Designing an antibody Fv against the putative N-acetyltransferase YjcF

The target is YjcF, a putative bacterial N-acetyltransferase. The site combines a helical surface, where small and aliphatic side chains lie among charged ones, with neighbouring strands and loops.

Target sequence: MTSRVVSEVEHGSPLYRECVALRLAVLRTPLGLSFTEDELQRESASLHLVCHDGQNLVGCLVLVPLADGEIKMRQVAVAPETQGRGIGRSLVDASETLARHRGFTLMTLHARTTAVPFYERLGYETVGDEFEEVTVPHRAMQKRL

Starting Fv: VH: QVQLQESGPGLVKPSETLSLTCTVSGFSIVINVWHWVRQAPGKGLEWLGVIYFAEITDYNTPFTSRLTISVDTSKNQFSLKLSSVTAADTAVYYCARGFDGYFDHWGQGTLVTVSS VL: EIVLTQSPDFQSVTPKEKVTITCRASQSVKQYLHWYQQKPDQSPKLLIKHASTLVSGIPSRFSGSGSGTDFTLTINSLEAEDAATYYCQQSHSLPYTFGQGTKLEIK

Co-folded model of the target and the binder:
């Protein structure tokens, strides 16, 4: 690994705002969508992870604690110029480590259908049928921690 | 070896548009966050605005109607346009790289004078 | 917008002495307060990030402290090359703002 670091980010911090911009660029702008103020405010209860290489922000994601030992991974975004360098894998690995440390036993997510093979390689399995979310086909996936 | 260098006309007439370009080397423009800051002669520093990924921008309140920050990825450059300038816009203009809200690399600055 | 007020505006100091510069925010900025040095005709240079974290390459005679609304930059044994103007800057809230600056001169 080069100088890549995954760390937690405080909701509302400058780095959180930079992460929101990255998530917007990767996940919403290509679909003509954005985030509402209410959506971002509700994330104050979530865990926020960032991946950076020196001072280069290369990826981020959101973890949402749920009931019964479940935690949901959302908003996985990797900077387009850096794709193919294992950044997504680094983010997922760090999320699972954090989740286990916090006592969670099940990681869940909604993957865009095109990303299902990526998560399958990381040990996730699909649950149920394809569905639409934010105008794009998705599959629910999970991994026991 | 990160370097930022401002360029553009040093003299702009009142009511015209001030236009500057920051050329970036040692960093990719598309995976970083870029700012403009200015300093009137003998005065303090004033943050103007930022451009993020996907050309998302935030501008300081007095400039929201006059300021445009943009990026040219093919040239690894980002730019400032400030319309309807007056003598109050005379300043040294700096481009800077931001991270977590602080500015860890700065250009050398370029003086722009607004005068008839 | 958050106003940062530095004190003093100007200070003439003797080499080897300890120098203290304060920055007061009009409302809490938590730890999102940063310090810069600007020498004449040069661009600003980041010294301290997040109130107290010394940036790599900055001499250890520089230190920062504080949180919330009250912050201090300390130079623990002033050297002649430290003659400059010092600025605090907050990144807690947009728009980002700077203090008015503190100019240090050597006696």
């Amino acid at each position: 690994m080069t100088s890549r670091v995954v760390s937690e980010v405080e909701h509302g911090s400058p780095l959180y705002r930079e992460c929101v911009a990255l998530r917007l660029a990767v996940l919403r702008t290509p679909l003509g969508l954005s985030f509402t103020e209410d959506e971002l405010q509700r994330e104050s209860a979530s865990l926020h992870l960032v991946c950076h290489d020196g001072q280069n922000l290369v990826g981020c994601l959101v973890l949402v604690p749920l009931a019964d030992g479940e935690i949901k991974m959302r908003q996985v975004a990797v900077a387009p110029e850096t794709q193919g360098r294992g950044i997504g894998r680094s983010l997922v690995d760090a999320s699972e480590t954090l989740a286990r440390h916090r006592g969670f036993t099940l990681m869940t997510l909604h993957a865009r259908t095109t990303a299902v093979p990526f998560y399958e390689r990381l040990g996730y399995e699909t649950v149920g049928d394809e569905f639409e979310e934010v105008t794009v086909p998705h599959r629910a996936m999970q991994k026991r921690l | 070896q990160v370097q930022l260098q401002e360029s553009g006309p040093g003299l702009v007439k009142p009511s015209e548009t001030l236009s500057l370009t920051c050329t970036v080397s040692g960093f990719s423009i598309v995976i970083n966050v870029w700012h403009w800051v200015r300093q009137a002669p003998g005065k303090g520093l004033e943050w103007l605005g930022v451009i993020y990924f996907a050309e998302i921008t935030d501008y300081n309140t007095p400039f929201t109607s006059r300021l445009t920050i943009s990026v040219d990825t093919s040239k690894n450059q980002f730019s400032l346009k400030l319309s309807s300038v007056t003598a109050a816009d005379t300043a040294v203009y700096y481009c800077a790289r931001g991270f977590d809200g602080y500015f860890d690399h700065w250009g050398q600055g370029t003086l722009v004078t607004v005068s008839s | 917008e958050i106003v940062l007020t530095q004190s003093p505006d100007f200070q003439s100091v003797t080499p080897k002495e300890k120098v203290t510069i304060t920055c007061r925010a009009s409302q809490s900025v938590k730890q999102y307060l940063h310090w810069y040095q600007q020498k004449p005709d040069q661009s600003p240079k980041l010294l301290i990030k997040h109130a107290s974290t010394l940036v790599s390459g900055i001499p250890s005679r520089f230190s920062g402290s504080g949180s919330g609304t009250d912050f201090t930059l300390t130079i623990n044994s002033l050297e002649a090359e430290d003659a400059a103007t010092y600025y605090c800057q907050q990144s807690h809230s947009l728009p980002y703002t700077f203090g008015q600056g503190t100019k240090l001169e050597i006696k």

Binder residues carry the prefix H: for the heavy chain or L: for the light chain, and unprefixed residues belong to the target. Numbering is sequential along each chain and follows no antibody scheme. All structures and binding effects here are computed, not measured. Each step makes one or two replacements in the parent, the best design so far.

In CDR-L1, L:Y32 hydrogen bonds to E10 and rests against S13 and P14, while L:H92 in CDR-L3 only grazes G12 and R17. Do L:Y32L and L:H92V together improve recognition of the target?

No, predicted recognition is far worse, and the parent stays. The variant cannot be placed reliably on the target, so its contacts are unknown. Losing the tyrosine's hydrogen bond and ring is a plausible cause, but the two replacements cannot be judged separately.

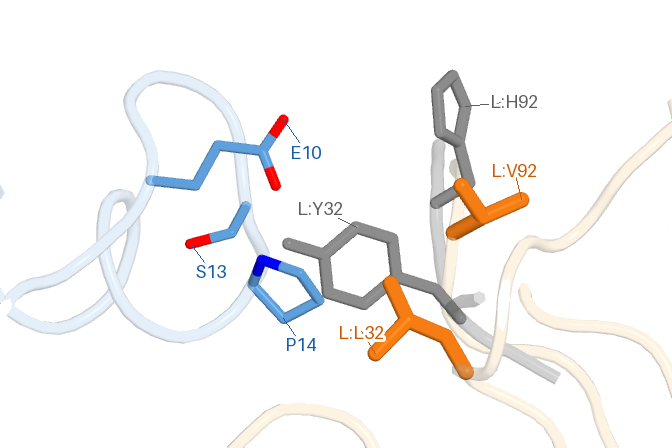
L:Y32L and L:H92V are shown with E10, S13 and P14, with old side chains gray, new ones orange and target residues blue. Dashes in these pictures mark polar contacts in a single prediction; the description keeps to bonds found in a majority of the models.

H:I31 in CDR-H1 lies against N56 and E81. Does H:I31W tend to improve or spoil binding?

It is predicted to improve it, and this design becomes the parent. The tryptophan reaches L22, A25, V26, A79, P80 and E81, and hydrogen bonds to E81. Its broad indole ring probably covers a largely nonpolar patch that isoleucine is too small to span.

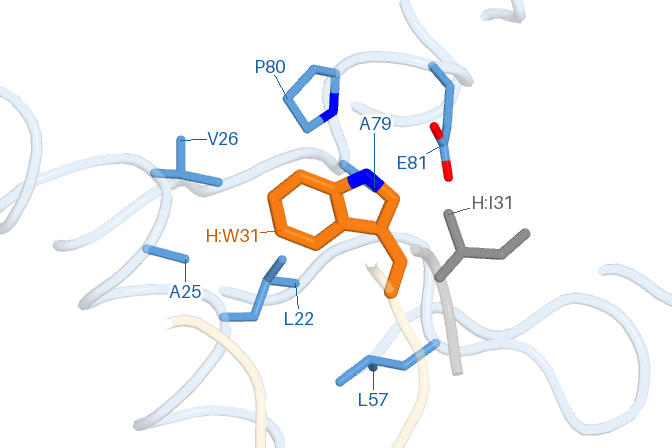
H:I31W is shown among L22, A25, V26, A79, P80 and E81.

H:F53 in CDR-H2 contacts A21, L22 and L57. Is H:F53L a replacement you would regret ordering?

Probably, since modelled binding gets worse, and it is dropped. Leucine keeps only L22, and H:W31 loses A25 and V26, although CDR-H1 gains contacts with Q55 and L57. Hydrophobic character without the reach of the ring appears to be insufficient.

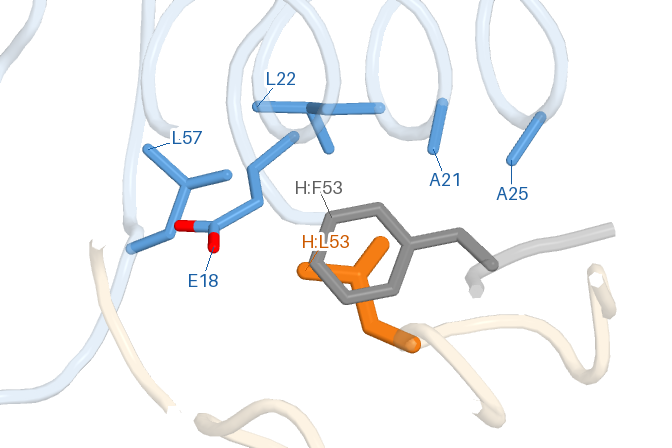
H:F53L is shown with A21, L22 and L57.

H:I56, also in CDR-H2, touches A21 and L24. Does H:I56L favour or disfavour binding?

It does neither in the prediction, so the parent is unchanged. Leucine holds A21 and gives up L24, while L:Y96 picks up P14. The position seems to accept either of these similarly sized aliphatic side chains.

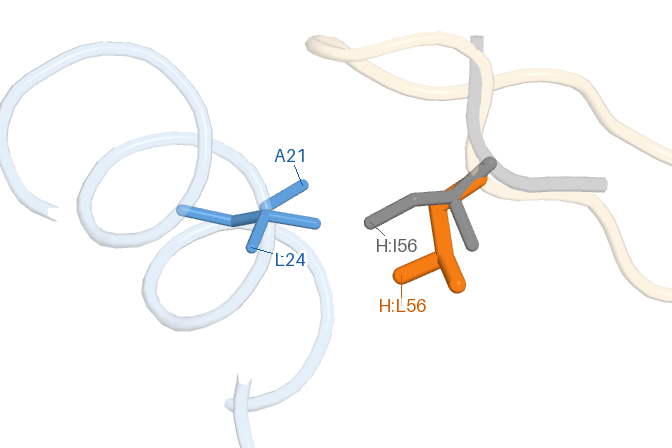
H:I56L is shown beside A21 and L24.

H:W31 covers the patch formed by L22, A25, V26, A79, P80 and E81. Does H:W31K hurt or help binding?

It hurts predicted binding, and tryptophan stays. Lysine leaves the patch, lies against N56 and brings its positive charge close to R85. Lost nonpolar burial and charge repulsion probably both contribute.

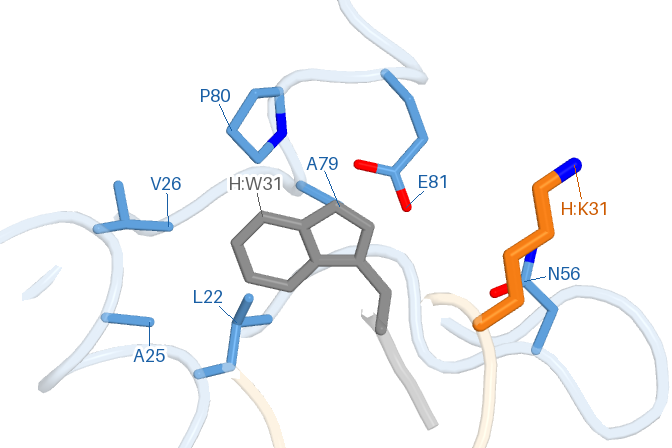
H:W31K is shown with L22, A25, V26, N56, P80 and E81.

H:D58 in CDR-H2 has no lasting contact with the target in this parent. If the binder carried H:D58Q, would its binding get stronger?

No, binding is expected to stay about the same, and aspartate is retained. Glutamine finds no steady partner either, and the contacts gained and lost elsewhere may roughly cancel.

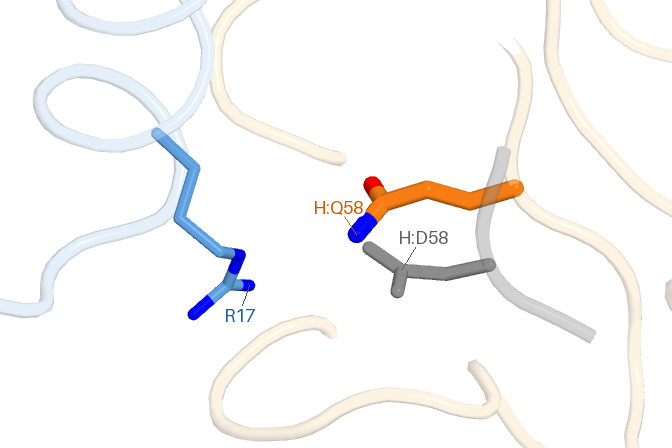
H:D58Q is shown with R17.

The ring of H:F53 sits against A21, L22 and L57. Does H:F53Q confer better recognition of the target?

No, computed recognition worsens, and the parent stands. Glutamine reaches A21 and L22 but not L57, and the hydrogen bonds from H:R97 to N56 and from H:Y102 to Q55 disappear. A flexible polar amide is probably a poor substitute for a ring on this hydrophobic surface.

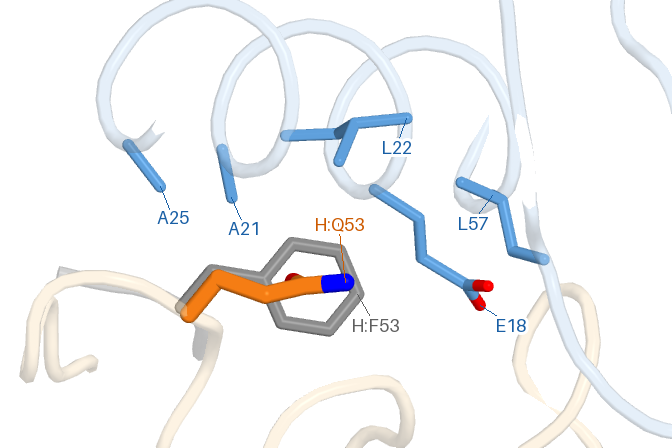
H:F53Q is shown near A21, L22 and L57.

H:Y52 in CDR-H2 lies across R17, E18 and A21. Would H:Y52H tend to improve binding or spoil it?

It is predicted to spoil it badly, and it is set aside. No dependable bound arrangement emerges, so there are no new contacts to explain the result. The smaller, more polar imidazole may cover this stretch of helix too poorly.

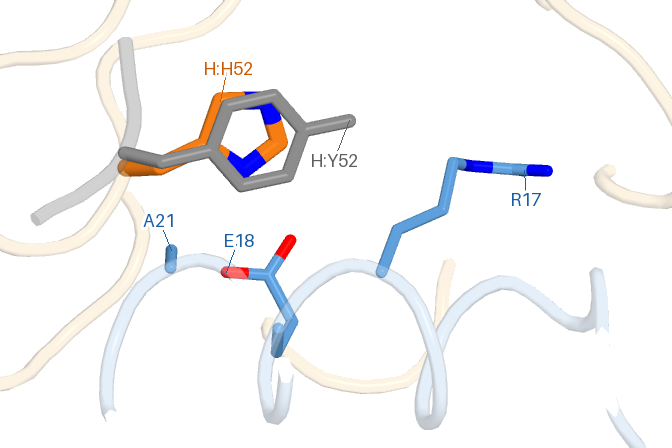
H:Y52H is shown with R17, E18 and A21.

With H:Y52 still against R17, E18 and A21, would you regret ordering H:Y52W?

Probably, because predicted binding declines, so tyrosine remains. Tryptophan keeps R17 and E18 but misses A21, and L:L94 loses its contact with R17. Since a smaller and a larger ring both fare worse, the position seems to suit tyrosine's particular shape.

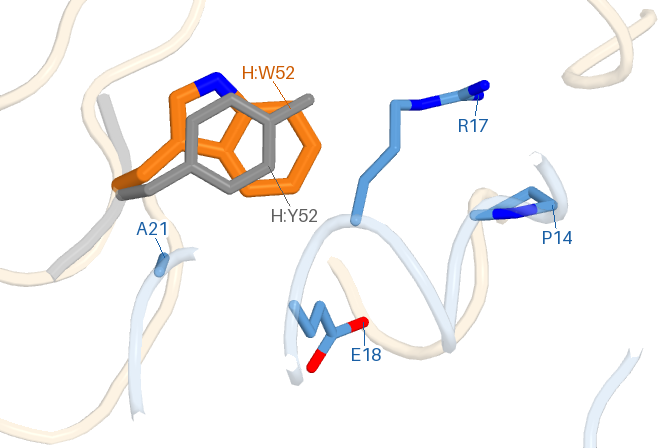
H:Y52W is shown with P14, R17, E18 and A21.

H:I56 contacts A21 and L24, whereas L:V55 in CDR-L2 has no consistent target partner. Does combining H:I56L with L:V55E favour or disfavour binding?

It favours modelled binding, and both replacements enter the parent. H:L56 meets R17 and A21. L:E55 only brushes Q55, but H:D104 and the framework residue L:K49 now hydrogen bond to Q55, and H:R97 to its backbone. Meanwhile H:W31 loses A79 and its hydrogen bond to E81. Because H:I56L alone makes little difference, the gain appears to need L:V55E, which may organise the polar groups around Q55.

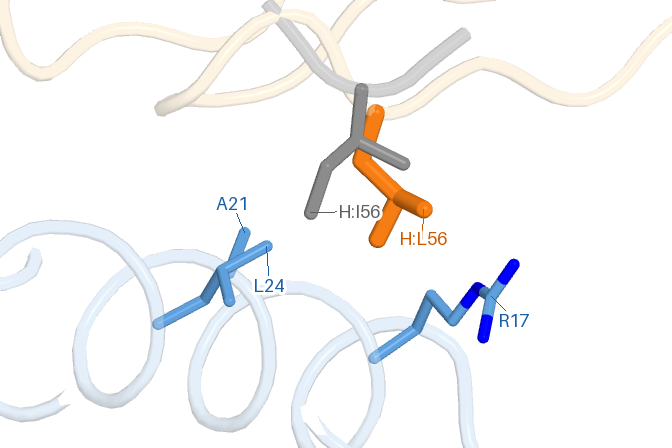
H:I56L is shown with R17, A21 and L24.

In the new parent, H:F53 still touches A21, L22 and L57. Does H:F53Y help or hurt?

Neither, as predicted binding is about the same, and phenylalanine is kept. Tyrosine contacts the same residues, which suggests that the ring does the work and the hydroxyl is merely tolerated.

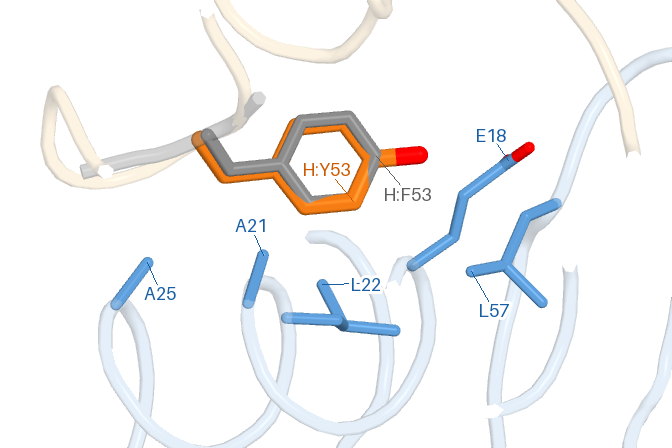
H:F53Y is shown beside A21, L22 and L57.

If the binder carried H:F53I, exchanging the ring on A21, L22 and L57 for a branched aliphatic group, would binding strengthen?

No, it is expected to weaken greatly, and the replacement is discarded. Isoleucine touches only L22, while R17 loses both its contact with H:L56 and the salt bridge that H:D58 makes in this parent. Together with the leucine, glutamine and tyrosine results, this points to a need for a flat aromatic side chain.

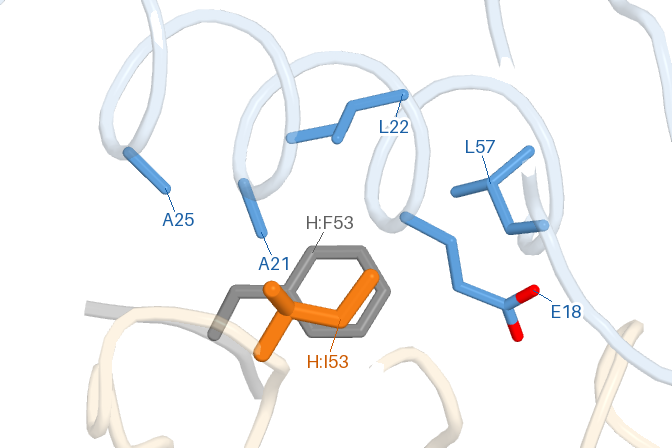
H:F53I is shown with A21, L22, A25 and L57.

H:A54 in CDR-H2 nestles against L24 and A25. Does H:A54V improve recognition of the target?

No, predicted recognition falls sharply, and alanine stays. Valine makes no stable contact, H:F53 loses L57, H:F99 loses L15, and H:R97 loses its bond to the Q55 backbone. There is probably too little room for a branched side chain, so the extra bulk disturbs the wider interface.

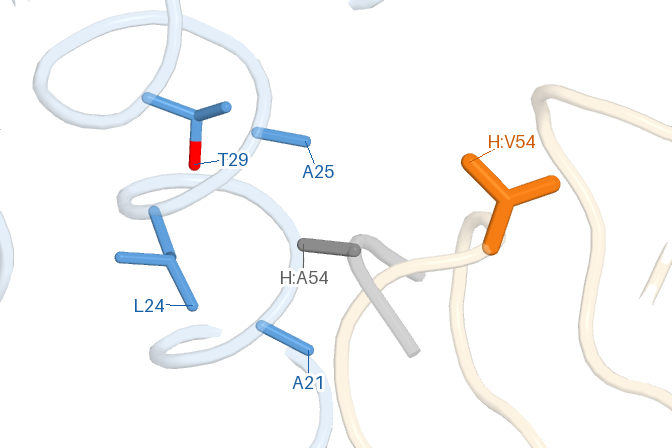
H:A54V is shown near A21, L24, A25 and T29.

Its neighbour H:E55 makes no sustained contact with the target. Is H:E55V likely to improve or spoil binding?

It improves computed binding and is carried forward. Valine settles onto A21, L24 and A25, a nonpolar surface that probably suits it better than a carboxylate. Elsewhere H:D100 gains a hydrogen bond to the target's H52, though it also nears the like-charged E18. H:F53 loses L57 and H:A54 loses L24, apparently at a cost the gains outweigh.

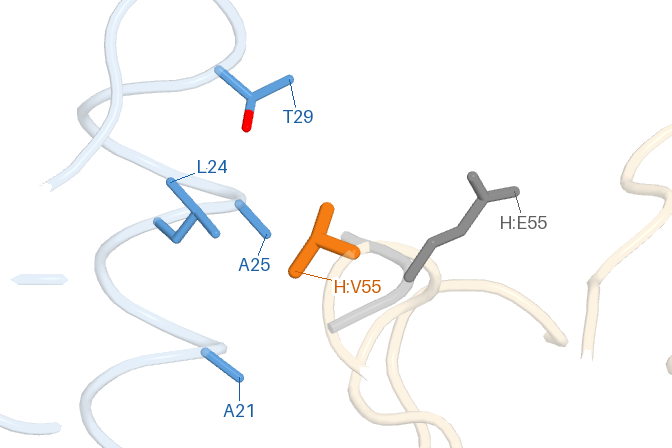
H:E55V is shown with A21, L24, A25 and T29.

H:W31 now contacts L22, A25, V26, P80 and E81, and H:V55 contacts A21, L24 and A25. Would ordering H:W31I together with H:V55G be cause for regret?

Probably, as predicted binding is far worse, and neither is kept. The binder shifts on the target, isoleucine touches only A79, and glycine holds nothing steadily. Both replacements remove nonpolar surface, a likely cause, although their shares of the loss cannot be separated.

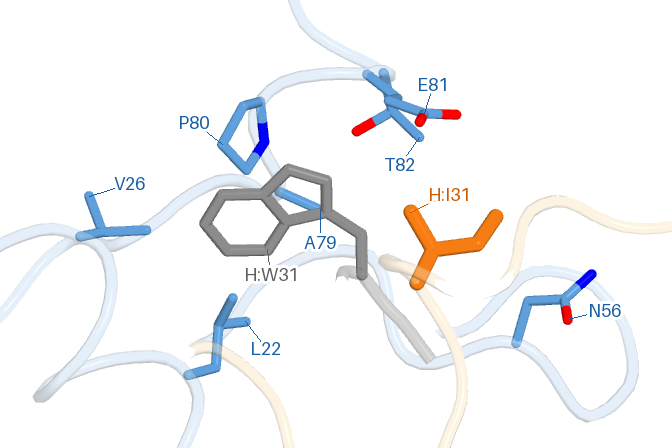
H:W31I is shown among L22, V26, A79, P80 and E81.

H:F99 in CDR-H3 rests on N56 and L57, and L:E55 lightly touches Q55. Does H:F99P with L:E55D favour or disfavour binding?

The pair strongly disfavours modelled binding, and the parent is retained. Proline only skims E18, aspartate has no steady contact, and H:D100 lets go of the target's H52. Proline removes an aromatic ring and may reshape the loop, while the shorter acid may serve the Q55 region less well, but neither effect is isolated.

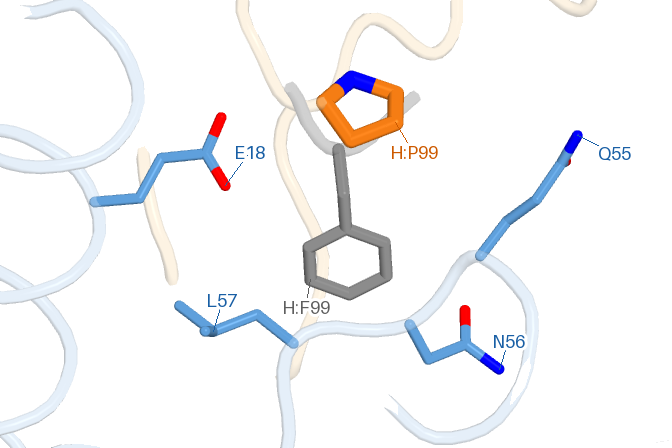
H:F99P is shown with E18, Q55, N56 and L57.

The best design overall carries H:I31W, H:E55V, H:I56L and L:V55E. It is predicted to bind far better than the start, and its interface is modelled with confidence.

Final Fv: VH: QVQLQESGPGLVKPSETLSLTCTVSGFSIVWNVWHWVRQAPGKGLEWLGVIYFAVLTDYNTPFTSRLTISVDTSKNQFSLKLSSVTAADTAVYYCARGFDGYFDHWGQGTLVTVSS VL: EIVLTQSPDFQSVTPKEKVTITCRASQSVKQYLHWYQQKPDQSPKLLIKHASTLESGIPSRFSGSGSGTDFTLTINSLEAEDAATYYCQQSHSLPYTFGQGTKLEIK

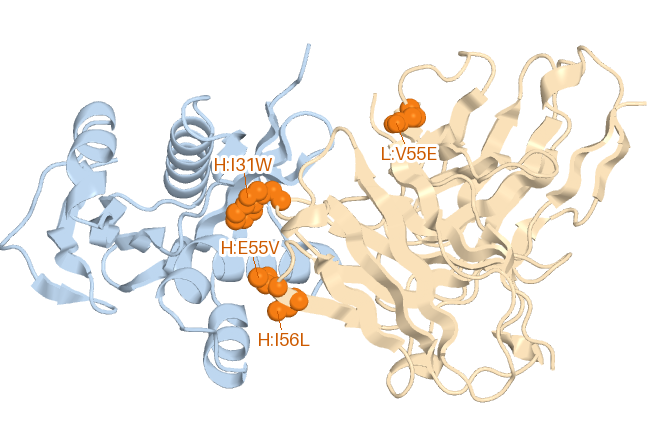
The whole final complex is shown with the target pale blue, the binder pale orange and the side chains that differ from the start as orange spheres.

The predictions favour a binder that covers the nonpolar surface around A21, L22, L24, A25 and V26 with closely fitted side chains. That means tryptophan at H:31, reaching across to P80 and E81, with tyrosine at H:52, phenylalanine or tyrosine at H:53, a small alanine at H:54 and valine at H:55. Leucine serves at H:56, with no clear advantage of its own over isoleucine.

Around this core, the favoured design has glutamate at L:55, hydrogen bonds to Q55 from H:D104 and L:K49, and salt bridges from H:D58 to R17 and from L:K30 to E10. L:Y32 and H:F99 look worth keeping, though each is replaced only as part of a pair. The predictions argue against lysine at H:31, histidine or tryptophan at H:52, non-aromatic side chains at H:53 and added bulk at H:54.